Q: The target is a phage gp6-like head-tail connector protein from Hyphomicrobiales.

Target sequence: MALVDLDLVKKHLRVDWDDEDVEIEAYLAAAETIITEYLDRAILPTGPVPEDNPTAMIVTPPITAAILLVTNDLFDNRTPHESDGEAMLSPTVRRLLAPYRVWRQMEDEHGRPL

Starting antibody Fv, with heavy and light chains each numbered sequentially: VH: QVQLVQSGAEVKKPGSSVKVSCKASGGSLGNRPVSWVRQAPGQGLEWMGWILPFIGHANYAQKFQGRVIITADESSNTAYMELNSLKSEDTAVYYCAKLGYEDDYSSGRRTFLGFDIWGQGTMVTVSS VL: DIVLTQTPLSLPVSLGDQASISCRSSQSLLSSRAKNRFHWYLQKPGQSPKLLIYKVSNRASGVPDRFSGSGSGTDFTLKISRVEAEDLGVYFCSQIPNANQITFGAGTKLELK

Computed backbone of the complex, before any changes:
């Protein structure tokens, strides 16, 4: 289930026609996946949070804003560009997401906790 | 004008994997969706999934989730579809296809054409 | 998911006949967005599918005016006013409700009697 409504995305992109909706939905799906993986937790469009997945959370306005920014970047950069994952998350997007990121145990070069 | 050229026919045993390539010529694959569609002998068309080639994000039809891996390589301008754990019912012609658009000069917008560009197809036969 | 049901599955004709192919959607396609995502393809023997009609009723480039598409809601029709030999093959309807759901009808084989 999408975290951000397509009509809101189109408003953000300033697209008032429907013919590109399939392509925009593809970019939106990619943006949601990139951000969900960065946060390392399930992000739900509505509650309640499932009891069997307590790290899940409900989408918040900063996460919505991040999704819109990443979708816009993908839409504007339909030509080839760097595919480095960090390059896709701008400092602004990372700042929006920082409060919600699940902390992972950092490891040394031997796979042991720091 | 972009053309999609696919790898040649393959014969595979049950339980193995196949990887079909789809190379764009006459233009870049870009970052617009490339779909994979298959057609069993004498049957209809079945959508398998798509990829945004250069960012590498793929999305799969529920039926193929867990068995199909769709990838792309920007440097070779090629998309790939890998189907694992092959069964006899996976015998089909596999196509790559792109969404098409036409500029509408009167509005300055684009008209969606569905799948306008198709590869020539790749026959995959799964037999013991 | 949307299911597209084509009838008939086989349509024997003589050259010069009028032909009519039906595609019924399991969910209504009344909005302009849904209509914008309904297409017809022709697959001639040994070839890839080719776009024939886009957005319900618009002929693709190079498609003769003997082809016409119509419909709304759940019922869509492709008509050929006078069948010619190059029209033989399998016709597929298609709908794309969203980026994760791309659906084709089972096909209608147009063949000589």
């Amino acid at each position: 289930m999408a975290l951000v409504d397509l009509d809101l995305v189109k408003k953000h992109l300033r697209v008032d026609w429907d013919d590109e909706d399939v392509e925009i939905e593809a970019y939106l799906a990619a943006a949601e996946t990139i951000i969900t993986e960065y946060l390392d937790r399930a992000i739900l469009p509505t509650g309640p949070v499932p009891e069997d997945n307590p790290t899940a959370m409900i989408v918040t306005p900063p996460i919505t804003a991040a999704i819109l920014l990443v979708t816009n970047d993908l839409f504007d950069n339909r030509t080839p560009h760097e595919s480095d994952g960090e390059a896709m998350l701008s400092p602004t997007v990372r700042r929006l997401l920082a409060p919600y990121r699940v902390w992972r145990q950092m490891e040394d070069e031997h796979g042991r906790p720091l | 004008q972009v053309q999609l050229v696919q790898s040649g026919a393959e014969v595979k045993k049950p339980g193995s994997s196949v990887k079909v390539s789809c190379k764009a010529s006459g233009g870049s694959l870009g970052n617009r969706p490339v779909s994979w569609v298959r057609q069993a002998p004498g049957q209809g068309l079945e959508w398998m999934g798509w990829i945004l080639p250069f960012i590498g994000h793929a999305n799969y039809a529920q039926k193929f989730q867990g068995r199909v891996i769709i990838t792309a390589d920007e440097s070779s301008n090629t998309a790939y579809m890998e189907l694992n754990s092959l069964k006899s019912e996976d015998t089909a012609v596999y196509y790559c296809a792109k969404l098409g658009y036409e500029d509408d000069y009167s509005s300055g917008r684009r008209t969606f054409l569905g799948f306008d560009i198709w590869g020539q197809g790749t026959m995959v036969t799964v037999s013991s | 998911d949307i299911v597209l049901t084509q009838t008939p599955l086989s349509l024997p004709v003589s050259l010069g006949d009028q032909a009519s192919i039906s595609c019924r959607s399991s969910q209504s396609l009344l909005s302009s967005r849904a209509k914008n995502r309904f297409h017809w393809y022709l697959q001639k023997p040994g070839q890839s599918p080719k776009l024939l009609i886009y957005k319900v009723s618009n002929r693709a480039s190079g498609v003769p005016d003997r082809f016409s598409g119509s419909g709304s809601g759940t019922d869509f029709t492709l008509k050929i006013s006078r069948v010619e030999a190059e029209d033989l093959g399998v016709y597929f309807c298609s709908q794309i409700p969203n980026a994760n759901q791309i659906t084709f009808g089972a096909g209608t084989k147009l063949e000589l009697k």

A: The structures and binding effects that follow are all computed, and none has been measured.

Q: What does heavy Ile55→Phe do in CDR-H2?

A: Predicted binding is essentially unchanged, so the starting design stays. Isoleucine rests against the target's Leu74 and Met88, while phenylalanine keeps Leu74 and trades Met88 for Asn77. This spot seems to accept either hydrophobic shape.

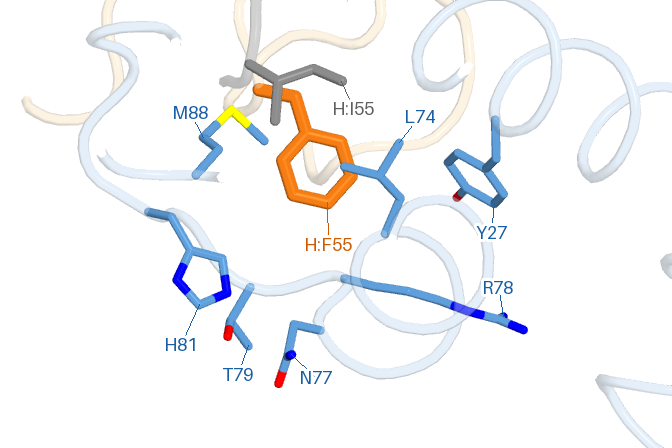
Heavy Ile55→Phe, with the old side chain gray, the new one orange and target residues, including Leu74, Asn77 and Met88, blue. Dashes in these pictures mark polar contacts in a single prediction; the text counts only contacts that most of the models share.

Q: And heavy Ile55→Asn?

A: This edit is predicted to weaken binding greatly and is dropped. The mutant cannot be placed reliably on the target, so its contacts are unknown. Since phenylalanine is tolerated, the likely trouble is putting a polar amide beside the target's oily Leu74 and Met88.

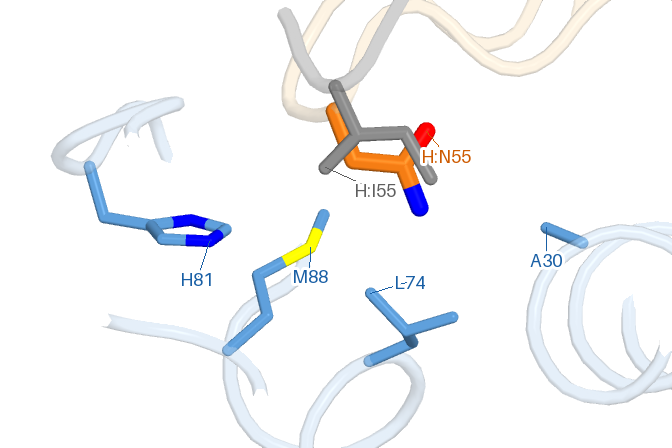
Heavy Ile55→Asn laid onto the earlier design's pose, with target Ala30, Leu74, His81 and Met88.

Q: How about heavy Asn31→Asp + heavy Leu52→Arg + light Asn98→His?

A: The mutant ranks far worse than the start, and its placement is uncertain. Originally, heavy Asn31 in CDR-H1 makes backbone hydrogen bonds to the target's Tyr27 and Arg78, heavy Leu52 in CDR-H2 lies against target Ala26 and Tyr27, and light Asn98 in CDR-L3 only grazes target Glu25. A long, charged arginine may suit that nonpolar patch badly, but the three effects cannot be separated.

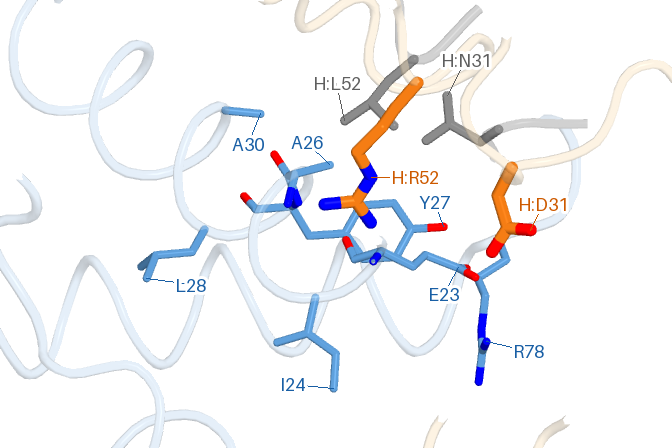
Heavy Leu52→Arg and heavy Asn31→Asp laid onto the earlier design's pose, with target residues including Ala26, Tyr27 and Arg78.

Q: What comes of heavy Trp50→Thr in CDR-H2?

A: Predicted binding is sharply reduced, with no dependable model of the complex, so the start stands. Tryptophan covers Ala26 on a target helix. Alanine offers only a methyl group, and threonine is probably too short to reach it. The large ring may also support the neighboring antibody loops.

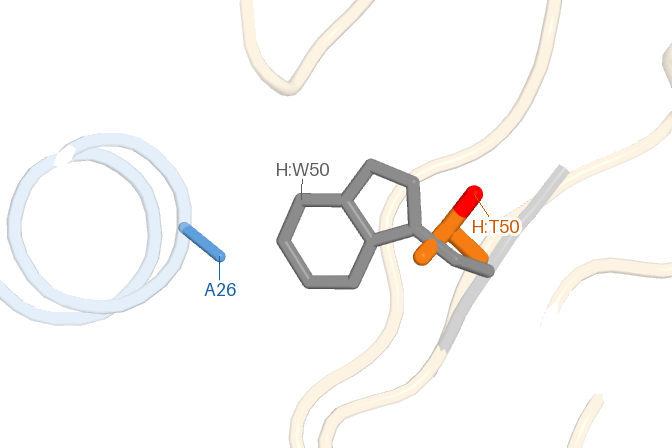
Heavy Trp50→Thr, with target Ala26.

Q: What about light Asn36→Gln in CDR-L1?

A: It is predicted to strengthen binding, and this mutant becomes the best design so far. Asparagine only brushes the target's Asp18 and Asp19, and the longer glutamine has no lasting target contact. Elsewhere, heavy Pro33 now meets target Glu23 and light Ala99 meets target Val22, while heavy Phe112 leaves Val22 and light Arg37 loses its salt bridge to target Glu25. These contacts do not clearly explain the gain.

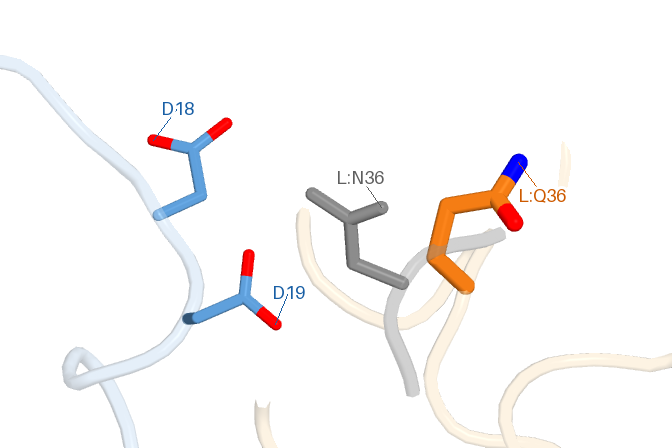
Light Asn36→Gln, with target Asp18 and Asp19.

Q: With that carried forward, what does heavy Phe112→His do in CDR-H3?

A: It gives a much poorer predicted binder and is set aside. Like phenylalanine, histidine lies against the target's Asp19 and hydrogen-bonds to it through the backbone. Light Ser32 gains a hydrogen bond to target Asp18, and heavy Ile55 loses target Met88. So little changes locally that the cause is unclear, though a smaller, more polar ring may fill the space less well.

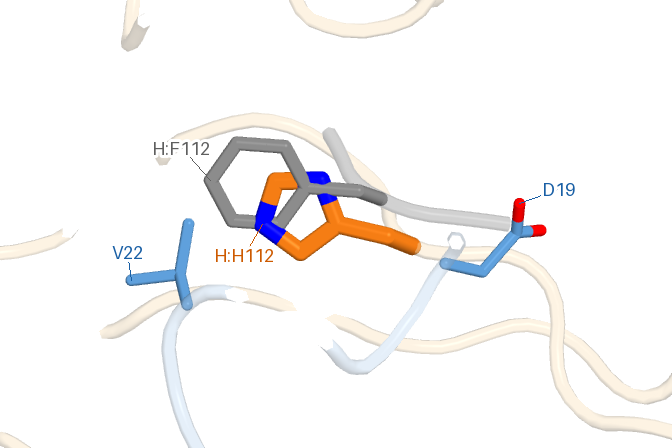
Heavy Phe112→His, with target Asp19 and Val22.

Q: And heavy Asn31→Tyr + light Arg33→Ile + light Ile96→Val?

A: Together they rank far worse than the best design so far and leave the binding position unresolved. Beforehand, heavy Asn31 bonds to the target's Tyr27 and Arg78, light Arg33 in CDR-L1 forms salt bridges with target Asp7 and Asp21, and light Ile96 in CDR-L3 touches target Val22. Isoleucine cannot form salt bridges, tyrosine adds bulk and valine has less reach. Any of these could contribute.

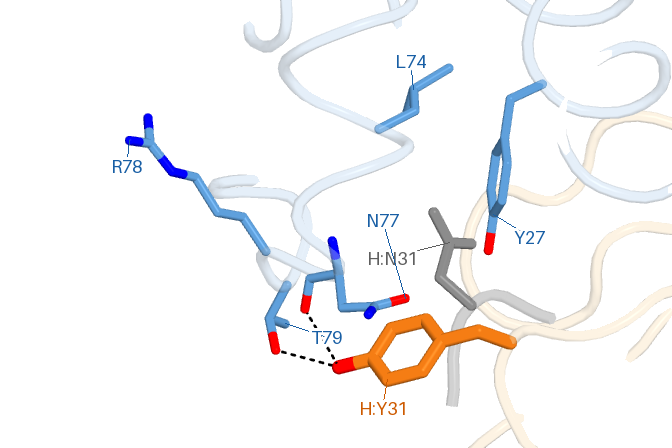
Heavy Asn31→Tyr, with target residues including Tyr27, Asn77 and Arg78.

Q: What is the effect of heavy Pro33→Leu in CDR-H1?

A: Predicted binding is improved, making this the best design so far. Proline simply rests against the target's Glu23, whereas leucine keeps that contact and adds a backbone hydrogen bond to it. Proline has no backbone NH, so replacing it plausibly supplies a donor for the glutamate. Heavy Leu99 also comes up against Glu23, although heavy Ile55 loses target Met88.

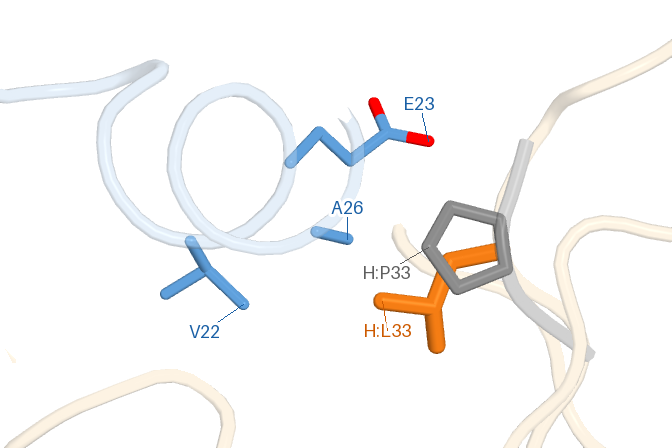
Heavy Pro33→Leu, with target Val22, Glu23 and Ala26.

Q: On top of both retained edits, how does heavy Phe54→Leu + light Arg33→Tyr + light Ala99→Ile fare?

A: The combination is predicted to weaken binding substantially and is not kept. In CDR-H2, phenylalanine sits against the target's Pro80, which leucine hardly reaches. Light Tyr33 touches only target Asp18, giving up the arginine's salt bridges to Asp7 and Asp21. In CDR-L3, light Ile99 keeps alanine's backbone bond to target Glu25 and covers more of that helix. Heavy Leu33 and Phe112 both lose their backbone bonds to the target. The losses apparently outweigh the added contact, but no single edit can be blamed.

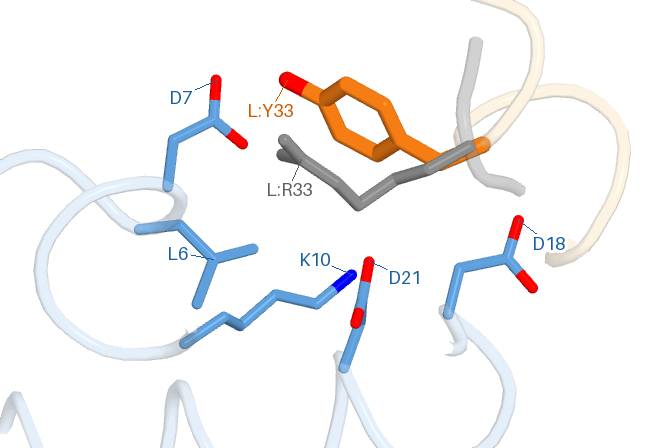
Light Arg33→Tyr, with target Leu6, Asp7, Lys10, Asp18 and Asp21.

Q: What about heavy His57→Phe + heavy Leu99→Ile + heavy Tyr101→Asn?

A: This mutant ranks far worse, so the best design so far holds. In CDR-H2, Phe57 covers the same target residues as histidine: Ala29, Ala30 and Thr33. In CDR-H3, Ile99 keeps target Glu23 but loses Val22, and Asn101 gives up tyrosine's contacts with target Glu20 and Glu23, including the hydrogen bond to Glu23. Heavy Arg109 and Phe112 also let go of target Asp16 and Asp19, respectively. A loosened CDR-H3 is a plausible cause, though no edit is isolated.

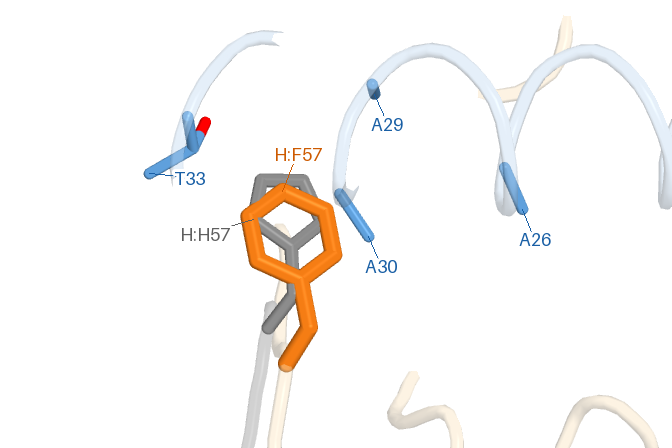
Heavy His57→Phe, with target Ala26, Ala29, Ala30 and Thr33.

Q: And heavy Leu52→Asp alone?

A: Predicted binding is greatly reduced, the complex cannot be modelled with confidence, and the edit is discarded. Leucine lies on the target's Ala26 and Tyr27, where aspartate would probably bury a charge without a partner. The earlier mutant containing arginine here is consistent with a preference for a nonpolar side chain.

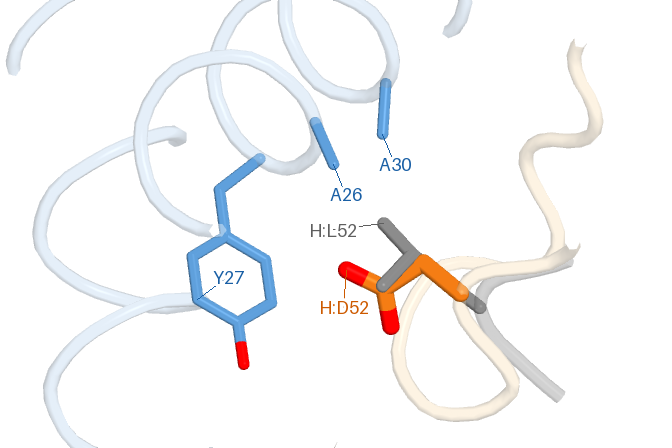
Heavy Leu52→Asp laid onto the earlier design's pose, with target Ala26, Tyr27 and Ala30.

Q: What happens with light Ala99→Asn?

A: The result is a far poorer predicted binder, so alanine stays. It touches the target's Val22 and bonds through its backbone to Glu25, while asparagine holds neither. Light Arg37 also loses its salt bridge to target Asp21. Isoleucine kept the local contacts in an earlier mutant, so polarity seems a likelier problem than size.

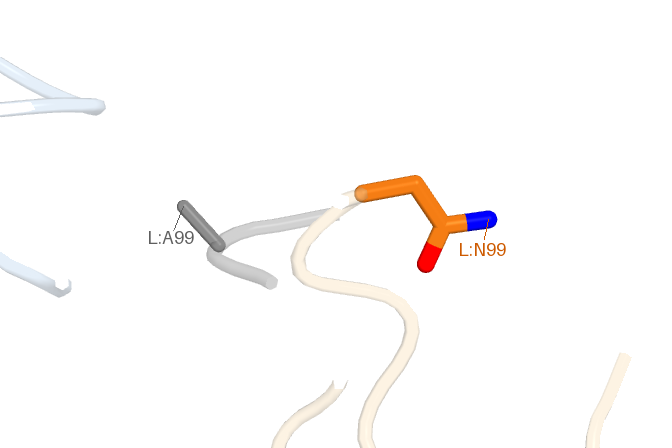
Light Ala99→Asn, with the old binder laid onto the new pose and no target residue near enough to be drawn.

Q: How does heavy His57→Phe + heavy Leu99→Tyr + heavy Phe115→Ile do?

A: It ranks better and takes over as the best design so far. Phe57 again covers the target's Ala29, Ala30 and Thr33, a largely nonpolar patch that may suit it. Tyr99 keeps target Val22 but not Glu23, and position 115 in CDR-H3 has no stable target contact with either side chain. Heavy Phe112 regains target Val22, while heavy Tyr101 leaves target Glu20. Better coverage of Val22 may help, but credit belongs to the set, especially as Phe57 also appears in a much poorer mutant.

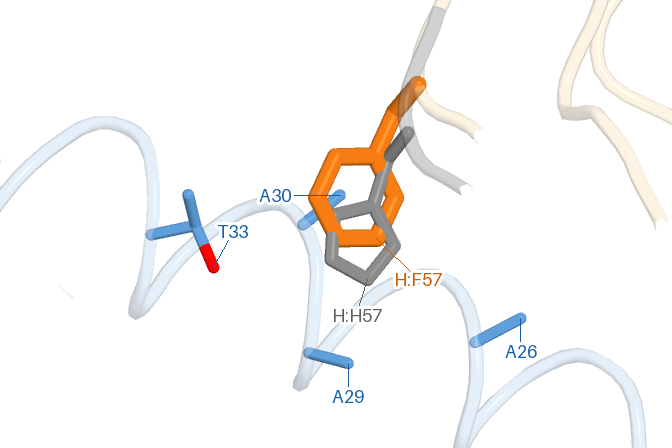
Heavy His57→Phe, with target Ala26, Ala29, Ala30 and Thr33.

Q: With those three included, what does heavy Phe112→Val do?

A: It is predicted to weaken binding and is left out. Valine keeps the backbone bond to the target's Asp19 but touches Glu20 in place of Val22. Heavy Phe54 loses target Pro80 and heavy Tyr101 sits less closely against target Glu23, though heavy Asn31 gains a hydrogen bond to target Asn77. Taken with histidine, this suggests the position prefers a large hydrophobic ring.

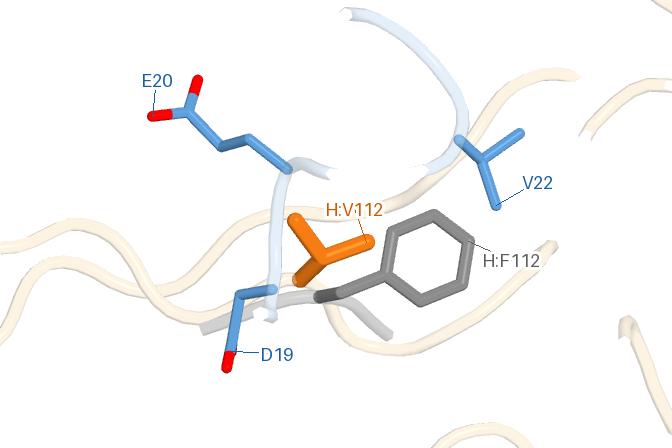
Heavy Phe112→Val, with target Asp19, Glu20 and Val22.

Q: Which design comes out best overall?

A: The one with light Asn36→Gln + heavy Pro33→Leu + heavy His57→Phe + heavy Leu99→Tyr + heavy Phe115→Ile. It ranks far better than the start, and its interface is predicted with confidence.

Final sequence: VH: QVQLVQSGAEVKKPGSSVKVSCKASGGSLGNRLVSWVRQAPGQGLEWMGWILPFIGFANYAQKFQGRVIITADESSNTAYMELNSLKSEDTAVYYCAKYGYEDDYSSGRRTFLGIDIWGQGTMVTVSS VL: DIVLTQTPLSLPVSLGDQASISCRSSQSLLSSRAKQRFHWYLQKPGQSPKLLIYKVSNRASGVPDRFSGSGSGTDFTLKISRVEAEDLGVYFCSQIPNANQITFGAGTKLELK

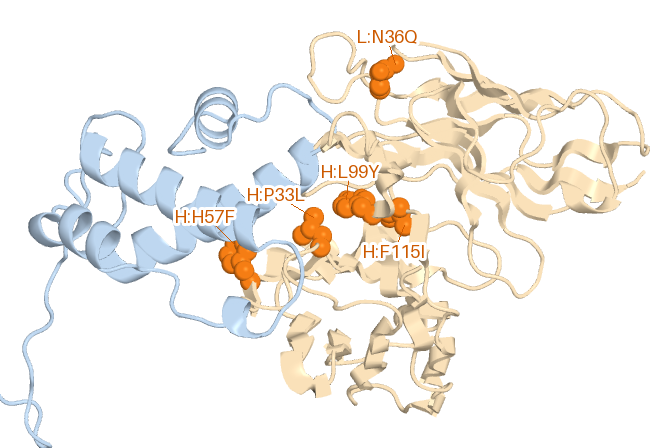
The whole final complex, with the target pale blue, the binder pale orange and side chains that differ from the start as orange spheres.

Q: What does this target want from a binder?

A: The predictions favor hydrophobic cover for the target's helical face. That means a large ring at heavy 50 over Ala26, a nonpolar side chain at heavy 52 against Ala26 and Tyr27, and isoleucine or phenylalanine at heavy 55 beside Leu74. Around target Val22, they favor phenylalanine at heavy 112 and alanine at light 99. Leucine is preferred to proline at heavy 33, probably because its backbone can bond to target Glu23.

Other features of the best design are not tested singly. Heavy Phe54, Phe57 and Tyr99 meet target Pro80, Ala30 and Val22, respectively, while heavy Asn31 bonds to target Tyr27 and Arg78. The target's acidic residues are met by heavy Arg32 and Tyr101 at Glu23, heavy Arg109 at Asp16, light Lys55 at Asp19, light Arg33 at Asp7 and Asp21, and light Arg37 at Asp21.

The predictions argue against polar or charged side chains at heavy 52, heavy 55 and light 99, and against shrinking the rings at heavy 50 and 112. Less certainly, they discourage removing light Arg33 or heavy Tyr101.